# Reading the Helical Face of an HNH Endonuclease Motif Protein

The surface in question is mostly helical, with short loops at its edges. Greasy side chains lie along it, among many charged ones. The protein is an HNH endonuclease signature motif containing protein from Weissella paramesenteroides, and the sequence shown may be only one of its domains. The binder is a nanobody, which covers this face with its three variable loops, CDR1, CDR2 and CDR3. Nothing here was measured at the bench: structures and binding effects alike are computational predictions.

Target sequence: MREYDRTQQGSLAYNHKMKEVYKDYNANVRDEDSTMFYASRRWRKLANSVRVSKGYVSDVSRKILSDTDTQVDHVVKRSLLPKSEWYDRDNLWLLSRAEHSIKTNVEKKMLRENRVDELKAMNEEDWQRILKNIMKNR

Starting nanobody: QVQLQESGGGLVQPGGSLRLSCIASGRTSLILNMGWFRQVPGKERTFVSGIIVVIDFTYYVNSVKGRFTISRDRAKNTVYLQMNSLKPEDTAVYYCAAKLIRSREIYWGQGTQVTVSS

In silico complex, binder last:
């Protein structure tokens, strides 16, 4: 490791390290905020209502899911929306754990590519198409 | 909102190869899926291969697996179909297709003829 440069490169190494510290802090804070949200009584009641109204049927596979396999998901990722929209039933749907994992991975890739506007524009039918194709062909 | 232009069709002998190209223009950032379909006169258009562009996930109908490869040049907004080990039953008009975010319509190119014959 070549961190013995004590000039401009030393200043760059310090700045890079501080950016990594801030990045880790923001990730940890977001994880705690998400943990609090999904553990909240308001969310748990809403999510259970969605499961029941959908009969525990995946909105992608149309298969009946077990209690432990259900994930009530925000079609447009929650963190991209103002708090006033986090409980909007029109933005909630039911996925299996596998379907949810794939959607999360796609969302992460699009966010790394700064494609926030596209993510906000994607609707349920867009996600159904992507998830069905990936699940069918993997 | 997008336009698709195919090229690369032609006449080849059985066992031969062709590479189709599809250049996309317009609102290409809205493209969610791209792919290739083919049509024999008097029959419905059938799926050949597709790519989910955000993650470059590729998929194929069984009859072309191992012979055809779909790929993408992101910088050129171009999707390719490399067709190897061509058979007479691959003879068709090949269409490029694109599906955009929030659109129920499939956008089509003009088609390019592929003929595999002795």
């Amino acid at each position: 490791m070549r961190e013995y440069d004590r000039t401009q490169q030393g200043s760059l190494a310090y700045n890079h390290k501080m950016k990594e510290v801030y990045k880790d802090y923001n990730a940890n804070v977001r994880d705690e905020d998400s943990t609090m949200f999904y553990a909240s009584r308001r969310w748990r009641k809403l999510a259970n209502s969605v499961r029941v109204s959908k009969g525990y049927v995946s909105d992608v596979s149309r298969k009946i899911l077990s209690d432990t396999d259900t994930q009530v998901d925000h079609v447009v990722k929650r963190s991209l929306l103002p708090k006033s929209e986090w409980y909007d039933r029109d933005n909630l749907w039911l996925l299996s754990r596998a379907e949810h994992s794939i959607k999360t991975n796609v969302e992460k890739k699009m966010l790394r590519e700064n494609r926030v506007d596209e993510l906000k524009a994607m609707n349920e039918e867009d996600w159904q198409r992507i998830l069905k194709n990936i699940m069918k062909n993997r | 909102q997008v336009q698709l232009q195919e090229s690369g069709g032609g006449l080849v002998q059985p066992g031969g190869s062709l590479r189709l190209s599809c250049i996309a223009s317009g609102r290409t950032s809205l493209i969610l899926n791209m792919g290739w379909f083919r049509q024999v006169p008097g029959k419905e258009r059938t799926f050949v291969s597709g790519i989910i562009v955000v993650i470059d996930f590729t998929y194929y109908v069984n009859s072309v697996k191992g012979r055809f490869t779909i790929s993408r040049d992101r910088a050129k907004n171009t999707v390719y179909l490399q067709m190897n080990s061509l058979k007479p039953e691959d003879t068709a008009v090949y269409y490029c297709a694109a599906k955009l975010i929030r659109s129920r319509e499939i956008y089509w190119g003009q088609g390019t003829q592929v003929t595999v014959s002795s």

Residues are counted straight along each chain, not by an antibody numbering scheme. On the target, V106, M110, I130 and I134 offer grease, K109, R115 and R129 carry positive charge, and E113, E118 and D126 carry negative charge. The starting nanobody is the first parent. Each design changes the current parent, and a design that ranks higher becomes the next one.

## Leucines in CDR1 and CDR3

What happens when two leucines become tyrosines? This design combines L32Y in CDR1 with L100Y in CDR3. In the parent, L32 packs against the target's M122, D126 and I130, while L100 only grazes D126.

Result: predicted affinity falls sharply, and the parent stays. The model finds no placement of this variant that it trusts, so the tyrosines have no reliable contacts to describe. Tyrosine is bulkier and more polar than leucine, which may suit the greasy spot under L32 poorly, but the two changes came together and neither can be blamed alone.

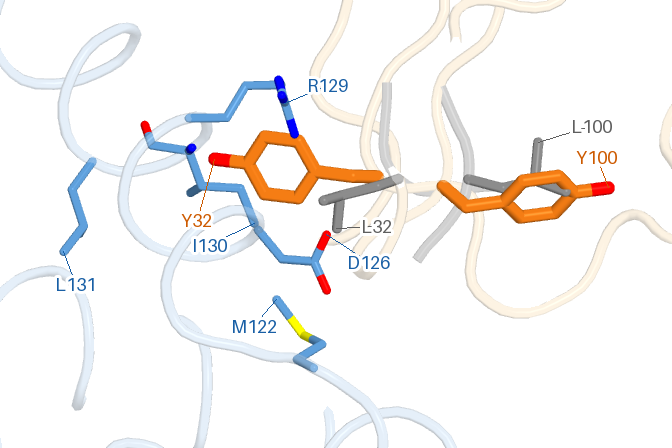
L32Y and L100Y laid onto the earlier design's pose, with old side chains gray, new ones orange and the target's M122, D126, R129, I130 and L131 blue. In every panel, a dashed line is a polar contact in that particular model; a bond that most other predictions lack is treated as absent in the text.

## CDR2 over I134 and N137

Does the aromatic ring at position 57 matter, or will any greasy side chain do? The change is F57L, in CDR2. F57 lies against I134 and N137 of the target.

Result: the predicted effect is strongly negative, and F57 is kept. No dependable pose emerges for L57. Leucine is still greasy but is smaller and has no ring, so it probably covers this patch less well.

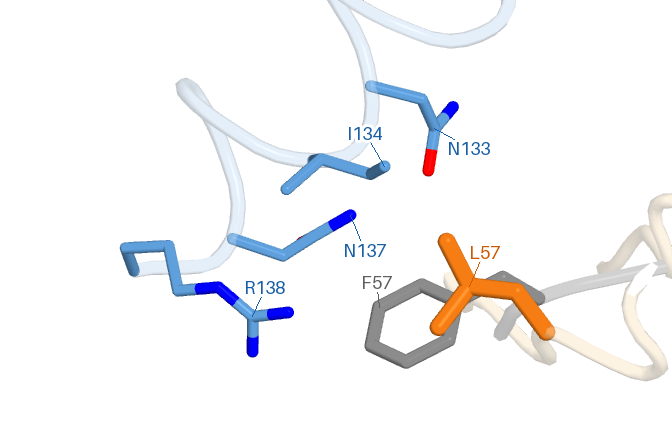
F57L, with the target's N133, I134, N137 and R138.

Two positions along, what does a tyrosine offer that an isoleucine cannot? The change is Y59I. The parent's Y59 hydrogen-bonds to the target's N133 and packs on both N133 and N137.

Result: the design is far inferior by the score, so the parent is unchanged. The contacts of I59 cannot be read with confidence. Isoleucine has no polar group to offer an asparagine, and the loss of that hydrogen bond is a likely part of the cost.

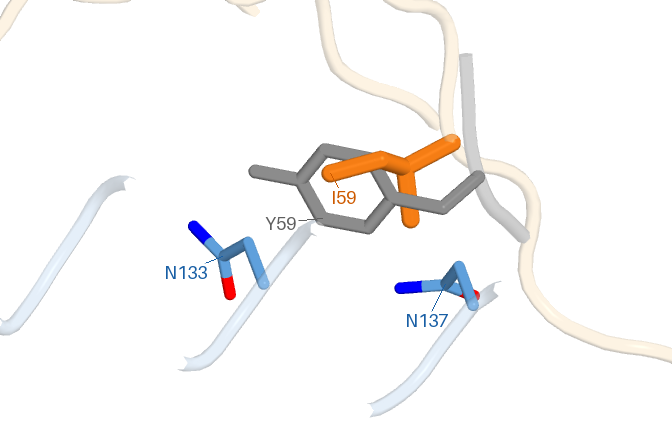
Y59I, with the target's N133 and N137.

## Arginines in CDR3, and I52 in CDR2

If the positive charge is kept, can lysine stand in for arginine? The change is R102K, in CDR3. The side chain of R102 hydrogen-bonds to the backbone of the target's A121 and packs on A121 and N123, while its own backbone hydrogen-bonds to D126.

Result: the modelled interaction gets much weaker, and R102 remains. The lysine version settles into no convincing pose. Since the charge is the same, charge alone does not seem to be enough; arginine's larger head group, with more hydrogen-bonding capacity, is the likelier difference.

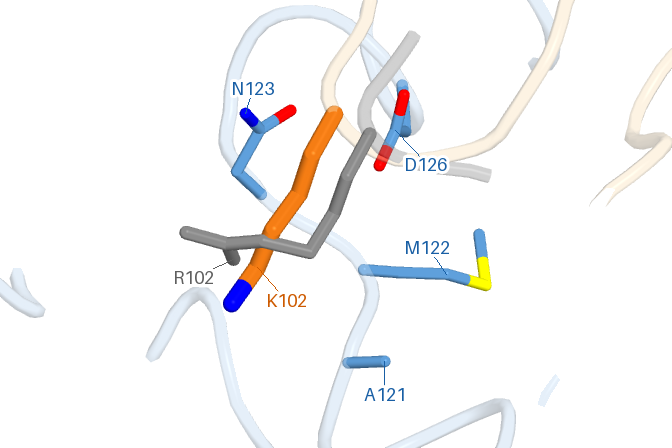
R102K, with the target's A121, M122, N123 and D126.

Now a pair from two loops: can I52 become leucine while R104 becomes asparagine? In this design, I52L falls in CDR2, where I52 packs on the target's I130 and I134. R104N falls in CDR3, where R104 makes only slight contact with E125.

Result: the pair is expected to hurt badly, and neither change is carried forward. Again the model commits to no pose. I52L barely alters greasiness, whereas R104N removes a positive charge near a negative one, yet this design cannot say which matters.

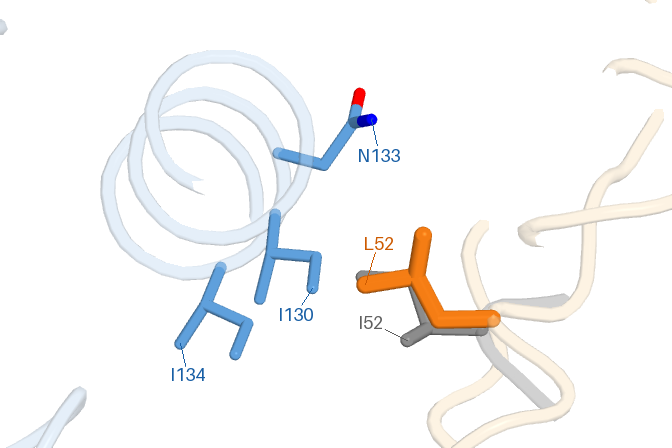
I52L, with the target's I130, N133 and I134.

What if position 104 changes by itself, to histidine? The change is R104H, and the old residue is the same arginine, lightly touching the target's E125.

Result: predicted affinity drops steeply, so R104 stays. H104 has no trustworthy contacts. Histidine is usually mostly uncharged near neutral pH, so a weaker attraction to E125 is plausible, though so slight a contact hardly explains so large a loss.

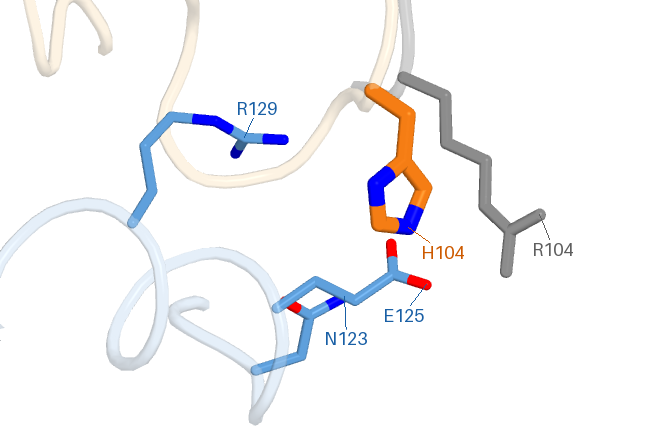
R104H laid onto the earlier design's pose, with the target's N123, E125 and R129.

## CDR1 beside R115

Does the serine at position 29 need its hydroxyl? The change is S29A, in CDR1. S29 reaches the target through its backbone, which hydrogen-bonds to R115.

Result: the design is superior by the score, and it becomes the parent, now carrying A29. The backbone hydrogen bond to R115 is still there. That fits, because alanine changes only the side chain, but the contacts show why the change is tolerated rather than why it helps.

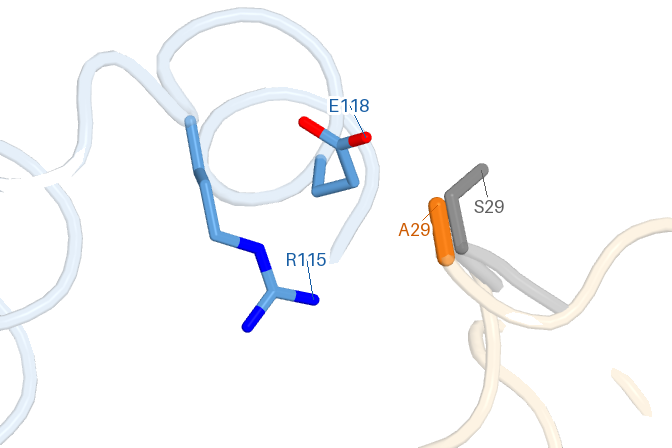
S29A, with the target's R115 and E118.

## CDR2 revisited

With A29 in place, how does I52L fare alone? I52 still packs on the target's I130 and I134, and leucine has the same number of carbons.

Result: the predicted effect is strongly negative, and I52 is retained. No confident placement is found for L52, so this change is damaging without any partner. Isoleucine and leucine differ in where they branch, so shape may be the issue, but the contacts do not settle it.

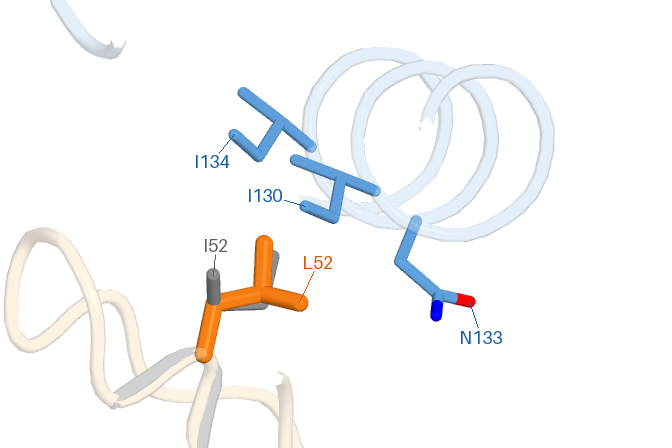
I52L laid onto the earlier design's pose, with the target's I130, N133 and I134.

Could a rigid residue replace the tyrosine at 59? The change is Y59P. As before, Y59 hydrogen-bonds to the target's N133 and packs on N133 and N137.

Result: this one is far inferior as well, and the parent holds. P59 yields no pose worth interpreting. Like isoleucine, proline lacks both the aromatic ring and the hydroxyl, so losing tyrosine's mix of packing and polarity is a reason that fits both variants.

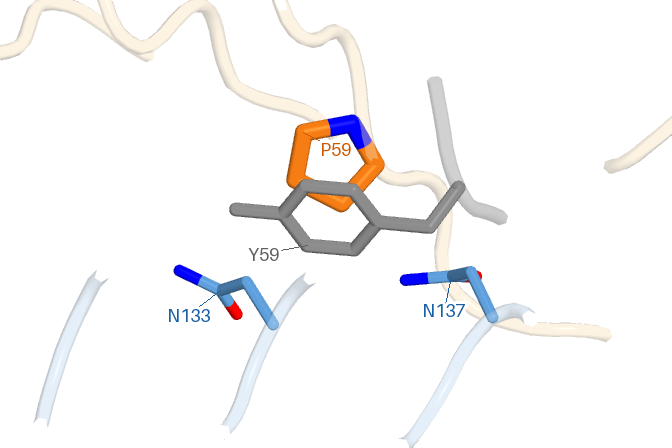
Y59P, with the target's N133 and N137.

## CDR1 and CDR3 together

Can new charges be added in two loops at once? This design joins A29E in CDR1 to I101R in CDR3. A29 keeps its backbone hydrogen bond to the target's R115, and I101 packs on E118, A121 and M122.

Result: the modelled interaction becomes much weaker, and both changes are dropped. Neither new side chain has a reliable position. Each would bring a charge of opposite sign near a target residue, R115 or E118, so nearby opposite charges are evidently no guarantee; which change does the harm is unknown.

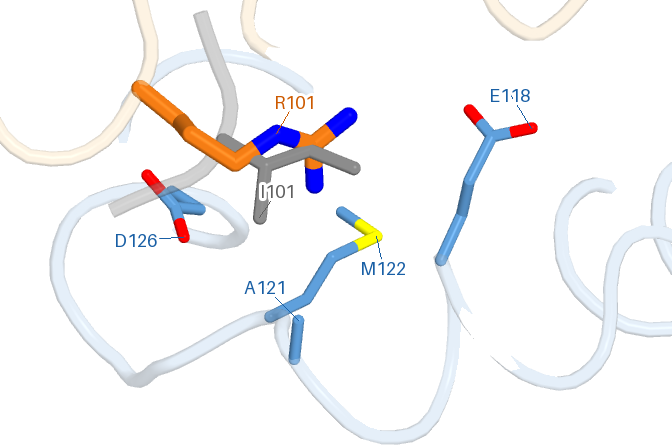
I101R, with the target's E118, A121, M122 and D126.

Would uncharged polar side chains be easier to accept? Here A29Q is paired with L100S. A29 bonds to the target's R115 through its backbone, and L100 makes marginal contact with D126 and R129.

Result: a large fall in predicted affinity, and the parent stands. The model offers no sound pose. Both replacements are more polar than what they replace, but the contacts do not show which one matters, or why the loss is so large.

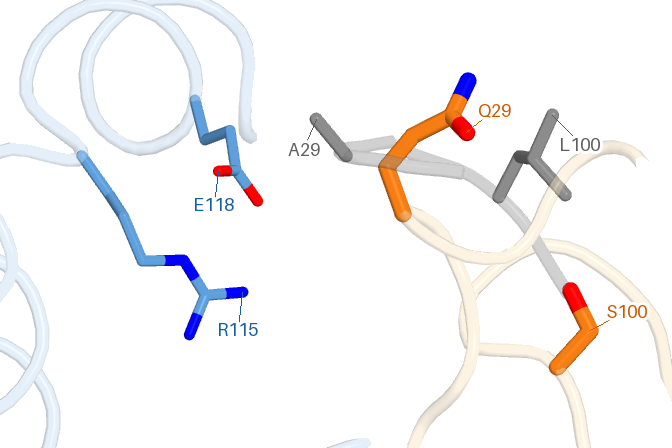
A29Q from the design A29Q, L100S, with the target's R115 and E118.

Next to R129, does it matter which positive residue the binder carries? The change is K99R, in CDR3. K99 packs on the target's R129 despite their like charges.

Result: predicted affinity is essentially unchanged, and the parent keeps K99. R99 also packs on R129, with the same like charges close together. The swap preserves both the charge and the contact, which probably explains the even outcome.

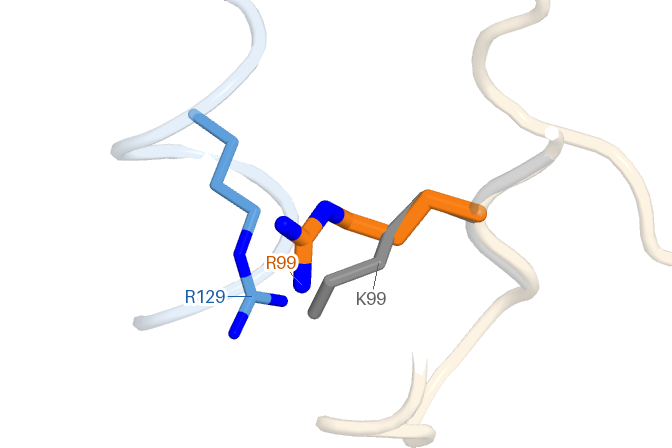
K99R, with the target's R129.

## CDR1 over D126, R129 and I130

Is leucine at position 32 replaceable by its closest relative? The change is L32I. L32 packs on the target's M122, D126 and I130.

Result: the change is expected to hurt a great deal, so L32 remains. I32 has no confident contacts. Isoleucine matches leucine in size and greasiness, so a difference in shape is the likeliest cause, though the contacts offer no proof.

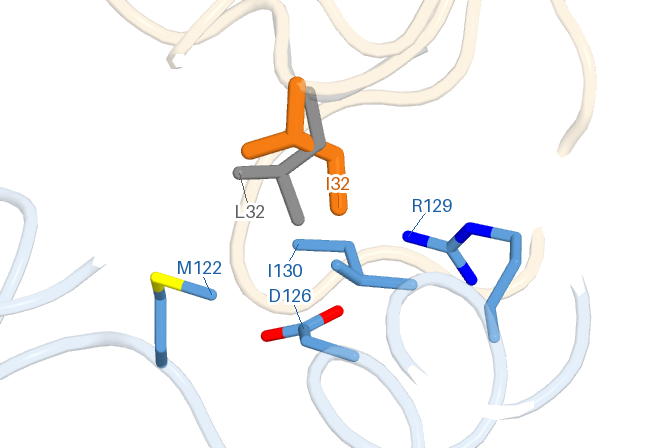
L32I laid onto the earlier design's pose, with the target's M122, D126, R129 and I130.

One residue along, what if a neutral side chain gains a negative charge? The change is N33E. N33 hydrogen-bonds to the target's R129 and packs on it.

Result: predicted affinity rises, and the parent now carries E33 alongside A29. E33 forms a salt bridge with R129 and a hydrogen bond to N133. A negative side chain facing a positive one is the natural explanation.

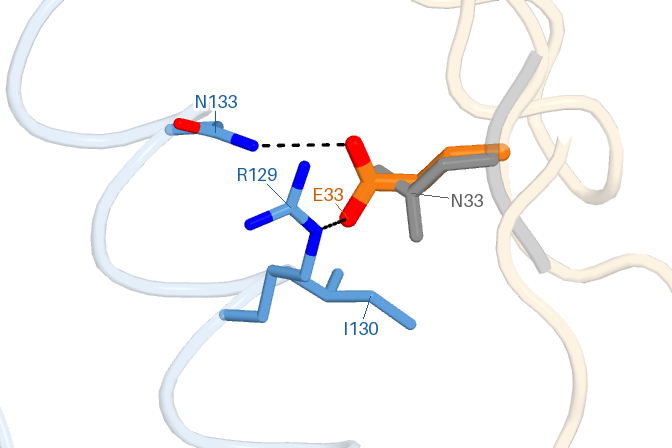
N33E, with the target's R129, I130 and N133.

## CDR2 and the end of CDR3

Can one side chain be trimmed while another is charged? This design combines I55V in CDR2 with I106D in CDR3. I55 packs on the target's V106, K109 and I134, and I106 has no steady contact with the target.

Result: the modelled interaction gets stronger, and both changes join the parent. V55 now packs only on V106, while D106 makes a salt bridge with R129. Elsewhere, the backbone of V54 gains a hydrogen bond to K109, F57 reaches R138, and K99 forms a salt bridge with D126, but R104 loses its salt bridge with E125. The new charge pairing at D106 may well help, yet the changes were not separated, so neither earns the credit.

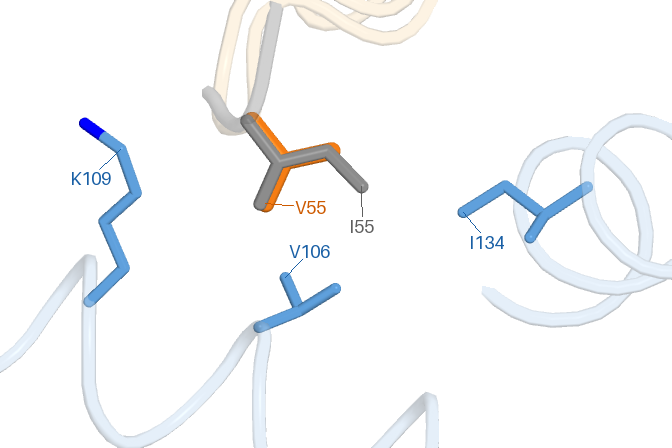
I55V, with the target's V106, K109 and I134.

## The assembled interface

The best design is this one, which carries S29A, N33E, I55V and I106D. It is predicted to bind far better than the starting nanobody, with a confident modelled interface.

Final nanobody: QVQLQESGGGLVQPGGSLRLSCIASGRTALILEMGWFRQVPGKERTFVSGIIVVVDFTYYVNSVKGRFTISRDRAKNTVYLQMNSLKPEDTAVYYCAAKLIRSREDYWGQGTQVTVSS

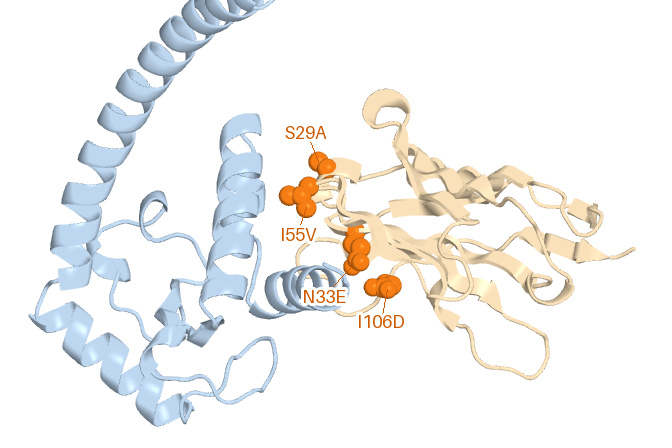
The whole final complex, with the target pale blue, the binder pale orange and the side chains that differ from the start shown as orange spheres.

## What this target wants from a binder

The predictions favor precise greasy contacts framed by well-placed charges. In CDR1, L32 is best left alone: isoleucine fails by itself, and tyrosine fails in a pair. Alanine suits position 29, where the backbone makes the contact; glutamate and glutamine were tried there only alongside other changes. Position 33 favors a negative side chain, to meet the target's R129.

In CDR2, I52 should stay isoleucine, F57 should keep its ring against I134 and N137, and Y59 should keep both ring and hydroxyl for N133 and N137. V55 is acceptable in the company of D106, but its own effect is unknown.

In CDR3, R102 needs to be arginine rather than merely positive, while position 99 takes lysine or arginine equally well. R104 is also worth keeping, although its contacts do not fully explain why. D106 gives R129 another negative partner, again with its separate effect untested. I101 sits in a greasy contact, and replacing it with arginine failed only as part of a pair, so caution there is reasonable but unproven.

What to avoid, then, is treating similar residues as interchangeable in the packed core, or adding charge without a clear partner. On this surface, the predictions punish even small swaps at L32 and I52, and reward negative charge placed where it meets R129.